Fitting a small helical binder to an acyl carrier protein

How do you grip a surface where greasy side chains lie right beside charged ones? Covering the former frees them from water, while covering the latter takes away water they would rather keep. This site on the acyl carrier protein from Arachnia poses that problem for a 92-residue minibinder.

The target sequence is: MDVEMVETALIDHLVETYLDGDKDGLTPETPLLELNILDSVEILSVVRFIHDRFGKAVPLTRVVPENFSTVRRIRDIILEGEEENR

The starting binder is: SAEAQFKFNVLAEPYLKIAPNVQDPDVNPLLDKHARSLARDLDAAESLDEIVDAQYTFLDNLKEDVAEKVGGDPELLAKFLEVVEEIIEDIQ

This is the structural model for those sequences.
């Protein structure tokens, strides 16, 4: 999976779902939890989105608020587990 | 905190059992609605008994709304109820 494609898909989803299409100020480093862009239920909805969009089942042990603090952190979860080069 | 993480897991486990196994545009909003109520009840809970009560309240309310919303689709409703019964069996 391409890093830029994953990041773009995440940003597009969050903007459409939680920010009414307003991309202003949403970057991979935007603190999603501190700004109340995501809450506990929305974290779980994002896990559902990751499964639907990328076919990736995020391990329950990785479903913790810290891992969903920024788009960059969420991207890393999606790309993790496919660390191999083949 | 350990308590916050435990309460998050209590929310996450049933949600993630239902969502991928019962994917439906009529069910998903109801799941999210009642998951928010569960999150509030868990935040207020001060005992294991209150946590268990919150879990049953969530499941009962979700079942009622789903049955009303998709009761005309008996195959979908049966699949949803099967998943809910599995969750209930896991609650001690």
């Amino acid at each position: 999976m391409d890093v830029e494609m994953v990041e773009t898909a995440l940003i597009d989803h969050l903007v459409e779902t939680y920010l009414d299409g307003d991309k202003d100020g949403l970057t991979p480093e935007t603190p999603l939890l501190e700004l109340n862009i995501l809450d506990s239920v929305e974290i779980l909805s994002v896990v559902r989105f990751i499964h639907d969009r990328f076919g990736k089942a995020v391990p329950l042990t990785r479903v913790v608020p810290e891992n969903f603090s920024t788009v960059r952190r969420i991207r890393d979860i999606i790309l993790e587990g496919e660390e191999e080069n083949r | 905190s350990a308590e916050a993480q435990f309460k998050f897991n209590v929310l996450a486990e049933p949600y993630l059992k239902i969502a991928p196994n019962v994917q439906d545009p009529d069910v998903n909003p109801l799941l999210d609605k009642h998951a928010r109520s569960l999150a509030r009840d868990l935040d207020a809970a001060e005992s294991l008994d209150e946590i268990v009560d919150a879990q049953y309240t969530f499941l009962d309310n979700l079942k009622e709304d789903v049955a009303e919303k998709v009761g005309g689709d008996p195959e979908l409703l049966a699949k949803f109820l099967e998943v809910v019964e599995e969750i209930i069996e896991d609650i001690q």

Every structure here is predicted, and every verdict on binding is computed rather than measured. All swaps are in the binder, and each mutant is compared with the baseline, the best design so far.

Aspartate 26, in a binder loop, has no steady contact with the target. If a mutant with aspartate 26 to glutamate were built, would it outbind the baseline? Probably not; they are predicted to be even, so the baseline stays. The longer side chain finds no steady partner either.

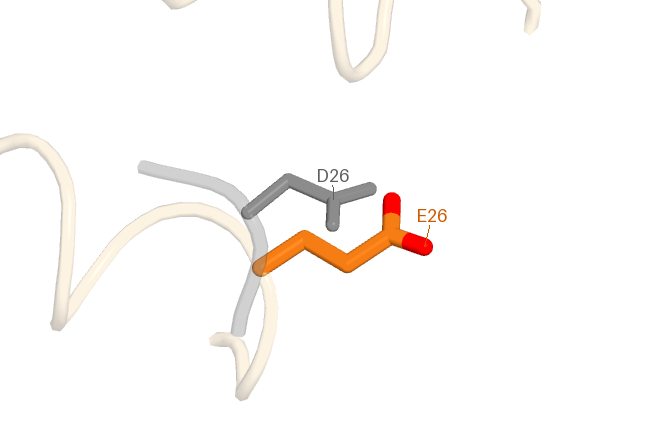
Aspartate 26 to glutamate, with the old side chain gray and the new one orange; target residues, blue in these close-ups, are too distant to appear here. In every panel, a dashed line is a polar contact in that particular model; the text counts only contacts that most of the models share.

On the binder's first helix, Phe8 rests against target Ser40, Leu44, Val63 and Pro65, while Glu13 touches target Leu60. Does swapping phenylalanine 8 to isoleucine and glutamate 13 to leucine make the binder stickier? No, it is predicted to be far less sticky, and no reliable bound arrangement emerges. Losing the broad ring may matter, but the two swaps cannot be separated.

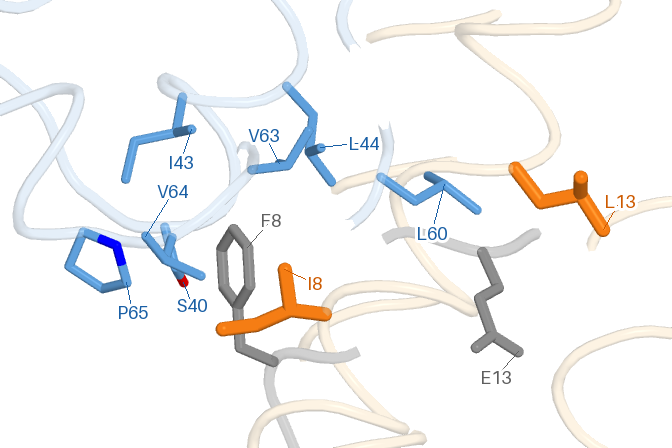
Phenylalanine 8 to isoleucine and glutamate 13 to leucine, with target Ser40, Leu44, Leu60, Val63 and Pro65.

Binder Gln5, on the same helix, only grazes target Val63, Val64 and Pro65. Would glutamine 5 to methionine tend to improve or spoil binding? It improves predicted binding, and this mutant becomes the baseline. Met5 settles against target Val64 and Pro65, where a flexible, nonpolar chain probably suits the hydrocarbon surface better than an amide does.

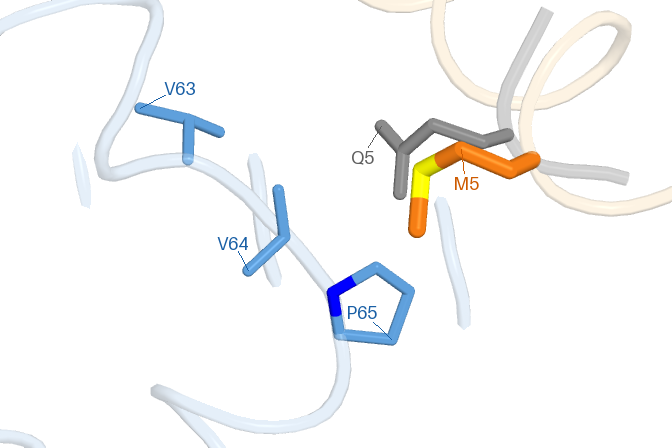
Glutamine 5 to methionine, with target Val63, Val64 and Pro65.

Farther along, binder Tyr15 lies against target Leu44 and hydrogen-bonds to target Arg48. Would a mutant with tyrosine 15 to leucine beat the baseline? Probably not; it is predicted to fall far short, with no dependable placement on the target. Leucine stays greasy but lacks both ring and hydroxyl, which suggests that tyrosine's mixed character matters here.

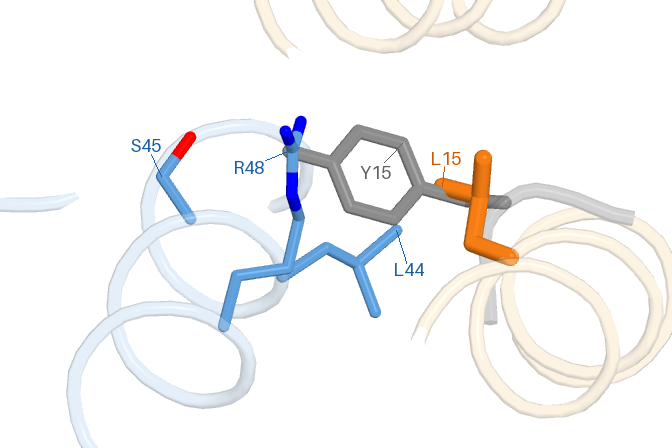
Tyrosine 15 to leucine, with target Leu44, Ser45 and Arg48.

Gln23 in the binder's loop hydrogen-bonds to target Asp52, and Asp32 on its second helix forms a salt bridge with target Arg48. Do glutamine 23 to arginine and aspartate 32 to leucine give a tighter grip? No, the predicted grip is far weaker, and the docking is uncertain. One plausible reason is that target Arg48 loses its negative partner just as another positive charge arrives nearby.

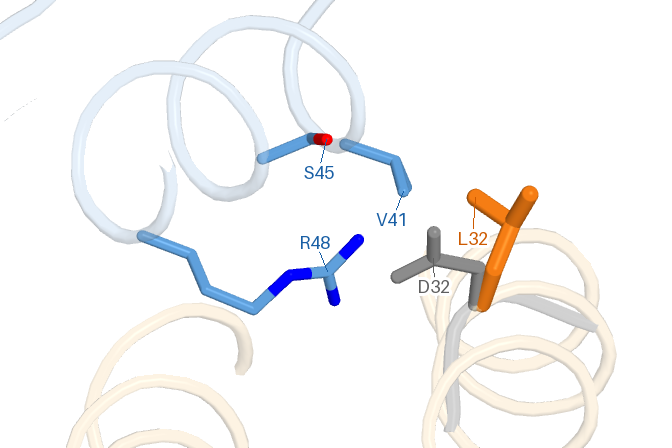
Aspartate 32 to leucine, overlaid on the earlier design's pose, with target Val41, Ser45 and Arg48.

Binder Pro25 sits in the loop without a lasting target contact. Does proline 25 to glutamate help or harm binding? It seems to do neither in the prediction, so the baseline stands. Glu25 gains no steady partner, and binder Glu13 loses its touch on target Leu60 at no evident cost.

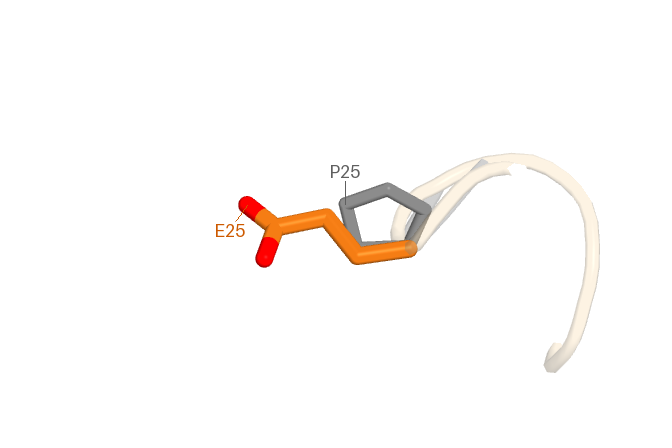
Proline 25 to glutamate, with no target residue near enough to draw.

Binder Arg36, on the second helix, touches target Val41 and forms salt bridges with target Asp39 and Glu42, while binder Gln23 bonds to target Asp52. Assuming glutamine 23 to tyrosine and arginine 36 to asparagine were combined, would the mutant bind better? Probably not; its computed binding is far worse. Asn36 keeps only the Val41 contact, Tyr23 hardly reaches Asp52, and binder Glu13 leaves target Leu60. Weakening polar links at both swapped positions may be the cause, though neither can be blamed alone.

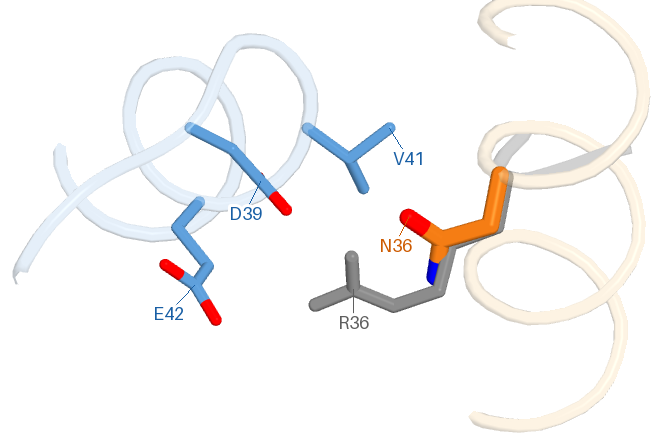
Arginine 36 to asparagine, with target Asp39, Val41 and Glu42.

In the baseline, binder Phe8 meets target Ser40, Val63 and Pro65, and binder Leu11 meets target Ser40 and Leu44. Do phenylalanine 8 to tyrosine and leucine 11 to tryptophan make it stickier? No, it is expected to be much less sticky, and no convincing complex forms in the model. Both side chains grow, so crowding is a reasonable guess.

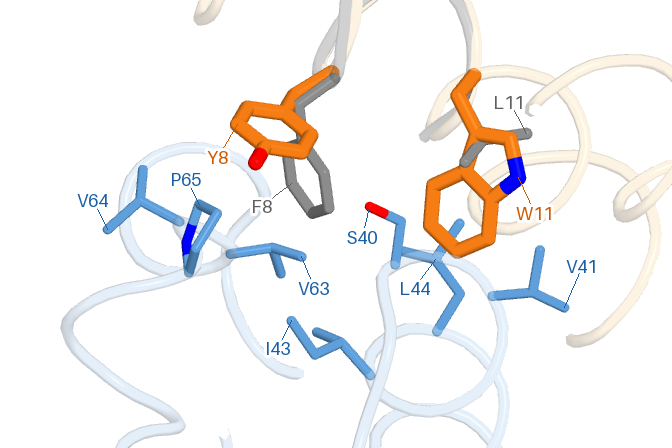
Phenylalanine 8 to tyrosine and leucine 11 to tryptophan, overlaid on the earlier pose, with target Ser40, Leu44, Val63 and Pro65.

Binder Leu11 covers target Ser40 and Leu44, and binder Glu13 leans on target Leu60. Would leucine 11 to glutamate with glutamate 13 to aspartate improve or spoil binding? The pair badly spoils predicted binding and leaves the binder's placement unresolved. Pressing a charge against the target's oily Leu44 is probably costly, although the other swap may contribute.

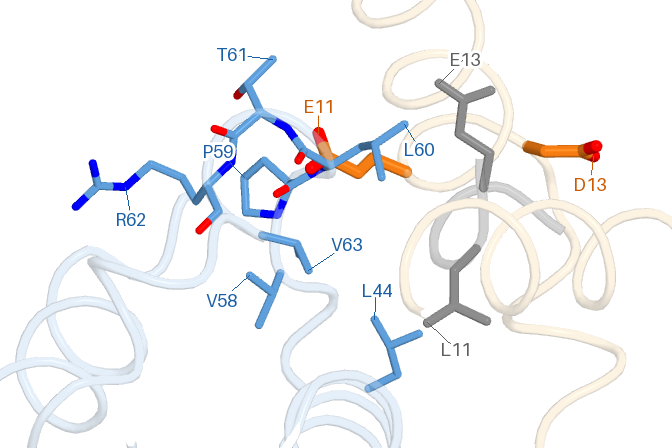
Leucine 11 to glutamate and glutamate 13 to aspartate, overlaid on the earlier pose, with target Leu44, Leu60 and Val63.

Binder Met5 lies on target Val64 and Pro65, and binder Gln23 bonds to target Asp52. If methionine 5 to tyrosine and glutamine 23 to tyrosine were made together, would they beat the baseline? Probably not; the prediction puts them far behind. Tyr5 merely brushes Val64 and Pro65, while Tyr23 touches Asp52 without the hydrogen bond. The bulky rings may fit poorly at either position or both.

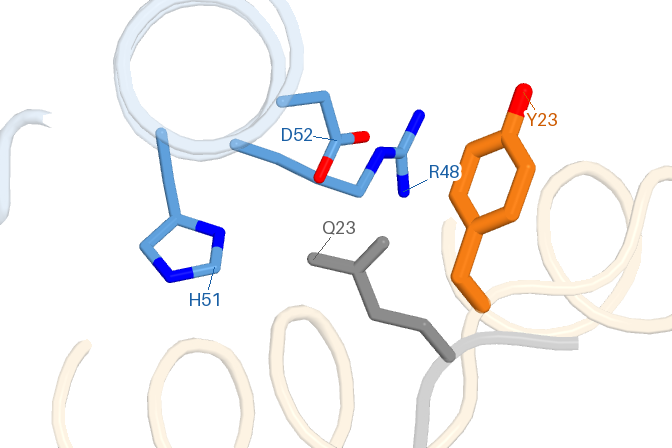
Glutamine 23 to tyrosine, with target Arg48, His51 and Asp52.

Binder Asp32 pairs with target Arg48, and binder Arg36 pairs with target Asp39 and Glu42 while touching Val41. Is the binder stickier with aspartate 32 to tyrosine and arginine 36 to phenylalanine? No, it is modelled as far less sticky, with no trustworthy bound position. These large, uncharged rings are probably poor company for a charged stretch of the target.

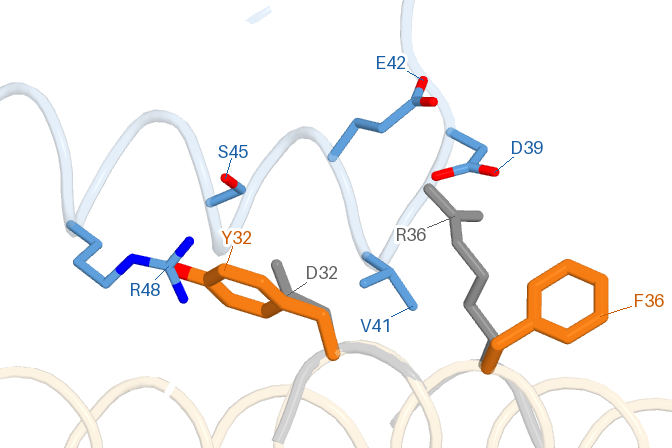
Aspartate 32 to tyrosine and arginine 36 to phenylalanine, overlaid on the earlier pose, with target Asp39, Val41, Glu42 and Arg48.

Binder Met5 touches target Val64 and Pro65, beside binder Phe8 on target Ser40, Val63 and Pro65. Do methionine 5 to phenylalanine and phenylalanine 8 to leucine help or hurt? They hurt predicted binding greatly. Phe5 keeps only Val64, Leu8 keeps its predecessor's partners and adds Val64, and binder Leu16 loses target Leu44 and Val63. Moving the ring may shift how the whole helix sits.

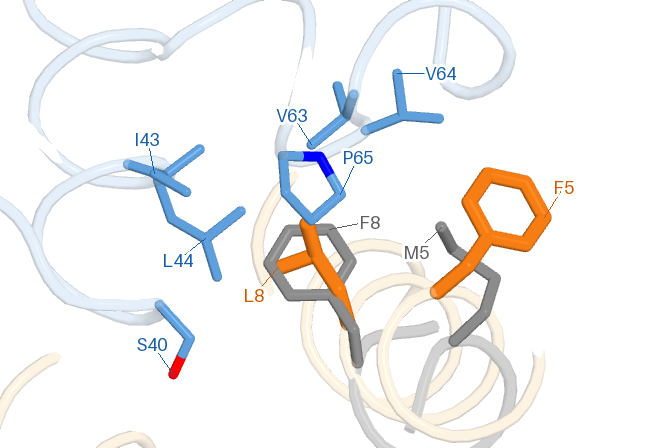
Methionine 5 to phenylalanine and phenylalanine 8 to leucine, with target Ser40, Val63, Val64 and Pro65.

Between them, binder Phe8 and Leu11 cover target Ser40, Leu44, Val63 and Pro65. Would a mutant with phenylalanine 8 to glutamate and leucine 11 to methionine outbind the baseline? Probably not; it is predicted to be far weaker and cannot be placed with confidence. Methionine remains nonpolar, so the charge at position 8 is the likelier culprit, though it is not tested alone.

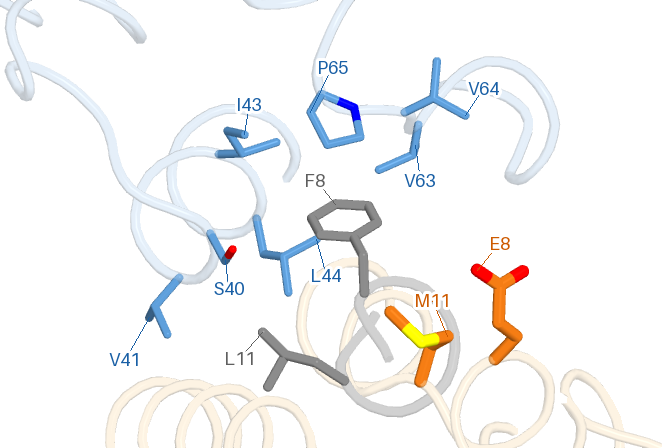
Phenylalanine 8 to glutamate and leucine 11 to methionine, overlaid on the earlier pose, with target Ser40, Leu44, Val63 and Pro65.

Binder Ala39, on the second helix, scarcely reaches target Val41, and binder Gln23 hydrogen-bonds to target Asp52. Do glutamine 23 to histidine and alanine 39 to methionine make the binder stickier? Yes, it is predicted to be stickier, and both swaps enter the baseline. His23 keeps the hydrogen bond and also rests against Asp52, while binder Met39 spreads over target Asp39, Ser40 and Val41. Binder Glu13 lets go of target Leu60. Added packing with the polar link intact probably explains the gain, but the credit cannot be divided.

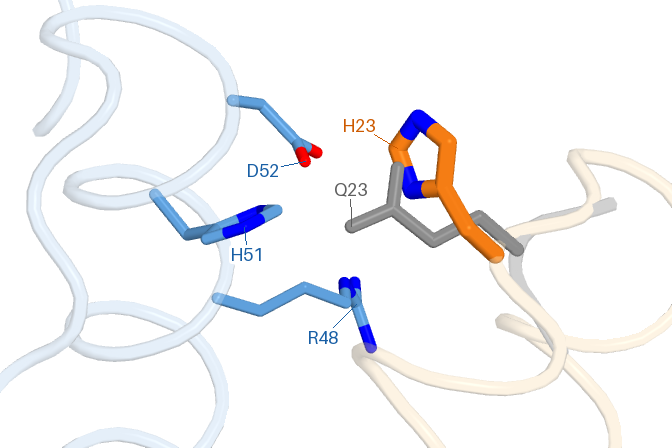
Glutamine 23 to histidine, with target Arg48, His51 and Asp52.

Binder Ala12, on the first helix, sits against target Leu44. Would alanine 12 to arginine tend to improve or spoil binding? It spoils predicted binding, so alanine stays. Yet Arg12 touches target Leu44, Leu60 and Val63 and hydrogen-bonds to the backbone of the latter two. These contacts do not explain the loss; confining a long, charged chain may cost more than they repay.

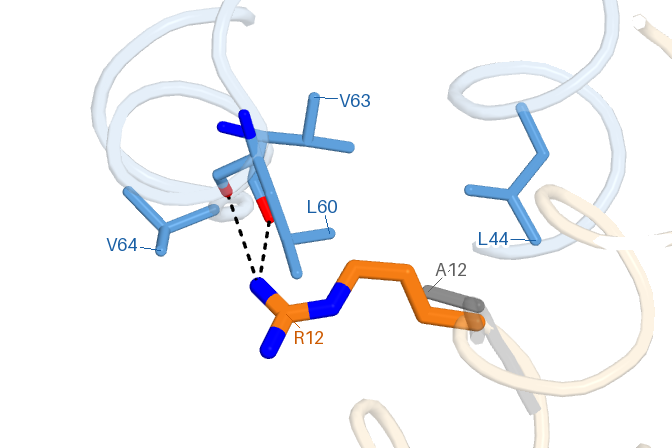
Alanine 12 to arginine, with target Leu44, Leu60, Val63 and Val64.

Binder Ala19, on the first helix, touches target Arg48, and binder Arg36 still bridges target Asp39 and Glu42 and touches Val41. Assuming a mutant with alanine 19 to serine and arginine 36 to histidine were built, would it beat the baseline? Most likely yes, by the prediction, and it becomes the baseline. His36 gives up the salt bridges but hydrogen-bonds to Asp39 and stays on Val41. Ser19 only skims Arg48, against which binder His23 now settles. A snugger fit may outweigh the lost charge pairs, though either swap could be responsible.

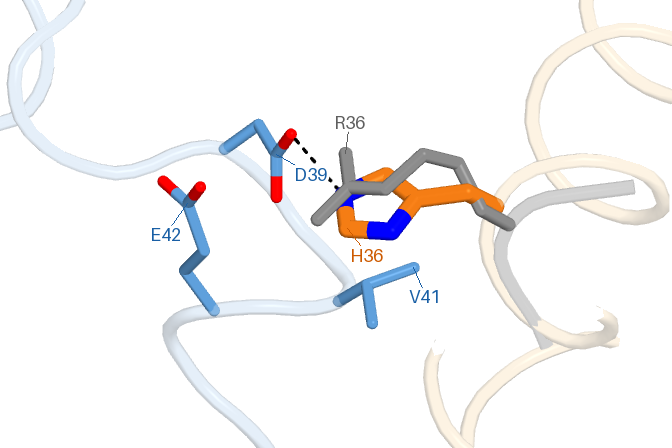
Arginine 36 to histidine, with target Asp39, Val41 and Glu42.

That mutant is the best design overall, with a confidently modelled interface and far better predicted binding than the start. It carries Met5, Ser19, His23, His36 and Met39.

Its sequence is: SAEAMFKFNVLAEPYLKISPNVHDPDVNPLLDKHAHSLMRDLDAAESLDEIVDAQYTFLDNLKEDVAEKVGGDPELLAKFLEVVEEIIEDIQ

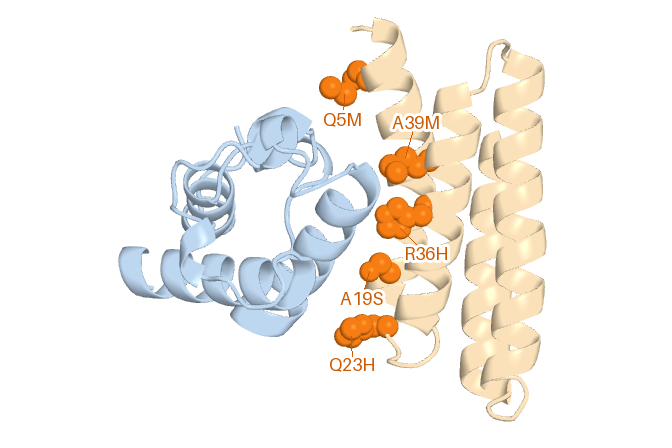
The final complex, with the target pale blue, the binder pale orange and the side chains that differ from the start as orange spheres.

What, then, does this target want? The predictions favor a nonpolar face on the binder's first helix, with Met5, Phe8, Leu11, a small Ala12 and Leu16 covering the target's patch around Leu44, Val63, Val64 and Pro65. Of the retained swaps, only Met5 shows its benefit alone.

Around that patch, they favor polar partners for the target's charges: binder Tyr15 and Asp32 for target Arg48, with binder Asn28 alongside, binder His23 for target Asp52, and binder His36 for target Asp39, where a salt bridge appears optional. Binder Ala35 and Met39 add nonpolar cover over target Val41.

The predictions disfavor leucine at binder position 15 and arginine at 12. With less certainty, because the swaps come in pairs, they also warn against replacing Phe8, Leu11 or Asp32, putting rings at position 5, and using tyrosine at 23. Glutamate at loop position 25 or 26 makes little difference. Throughout, the predictions reward side chains that match the local size and chemistry, and extra contacts alone are no guarantee.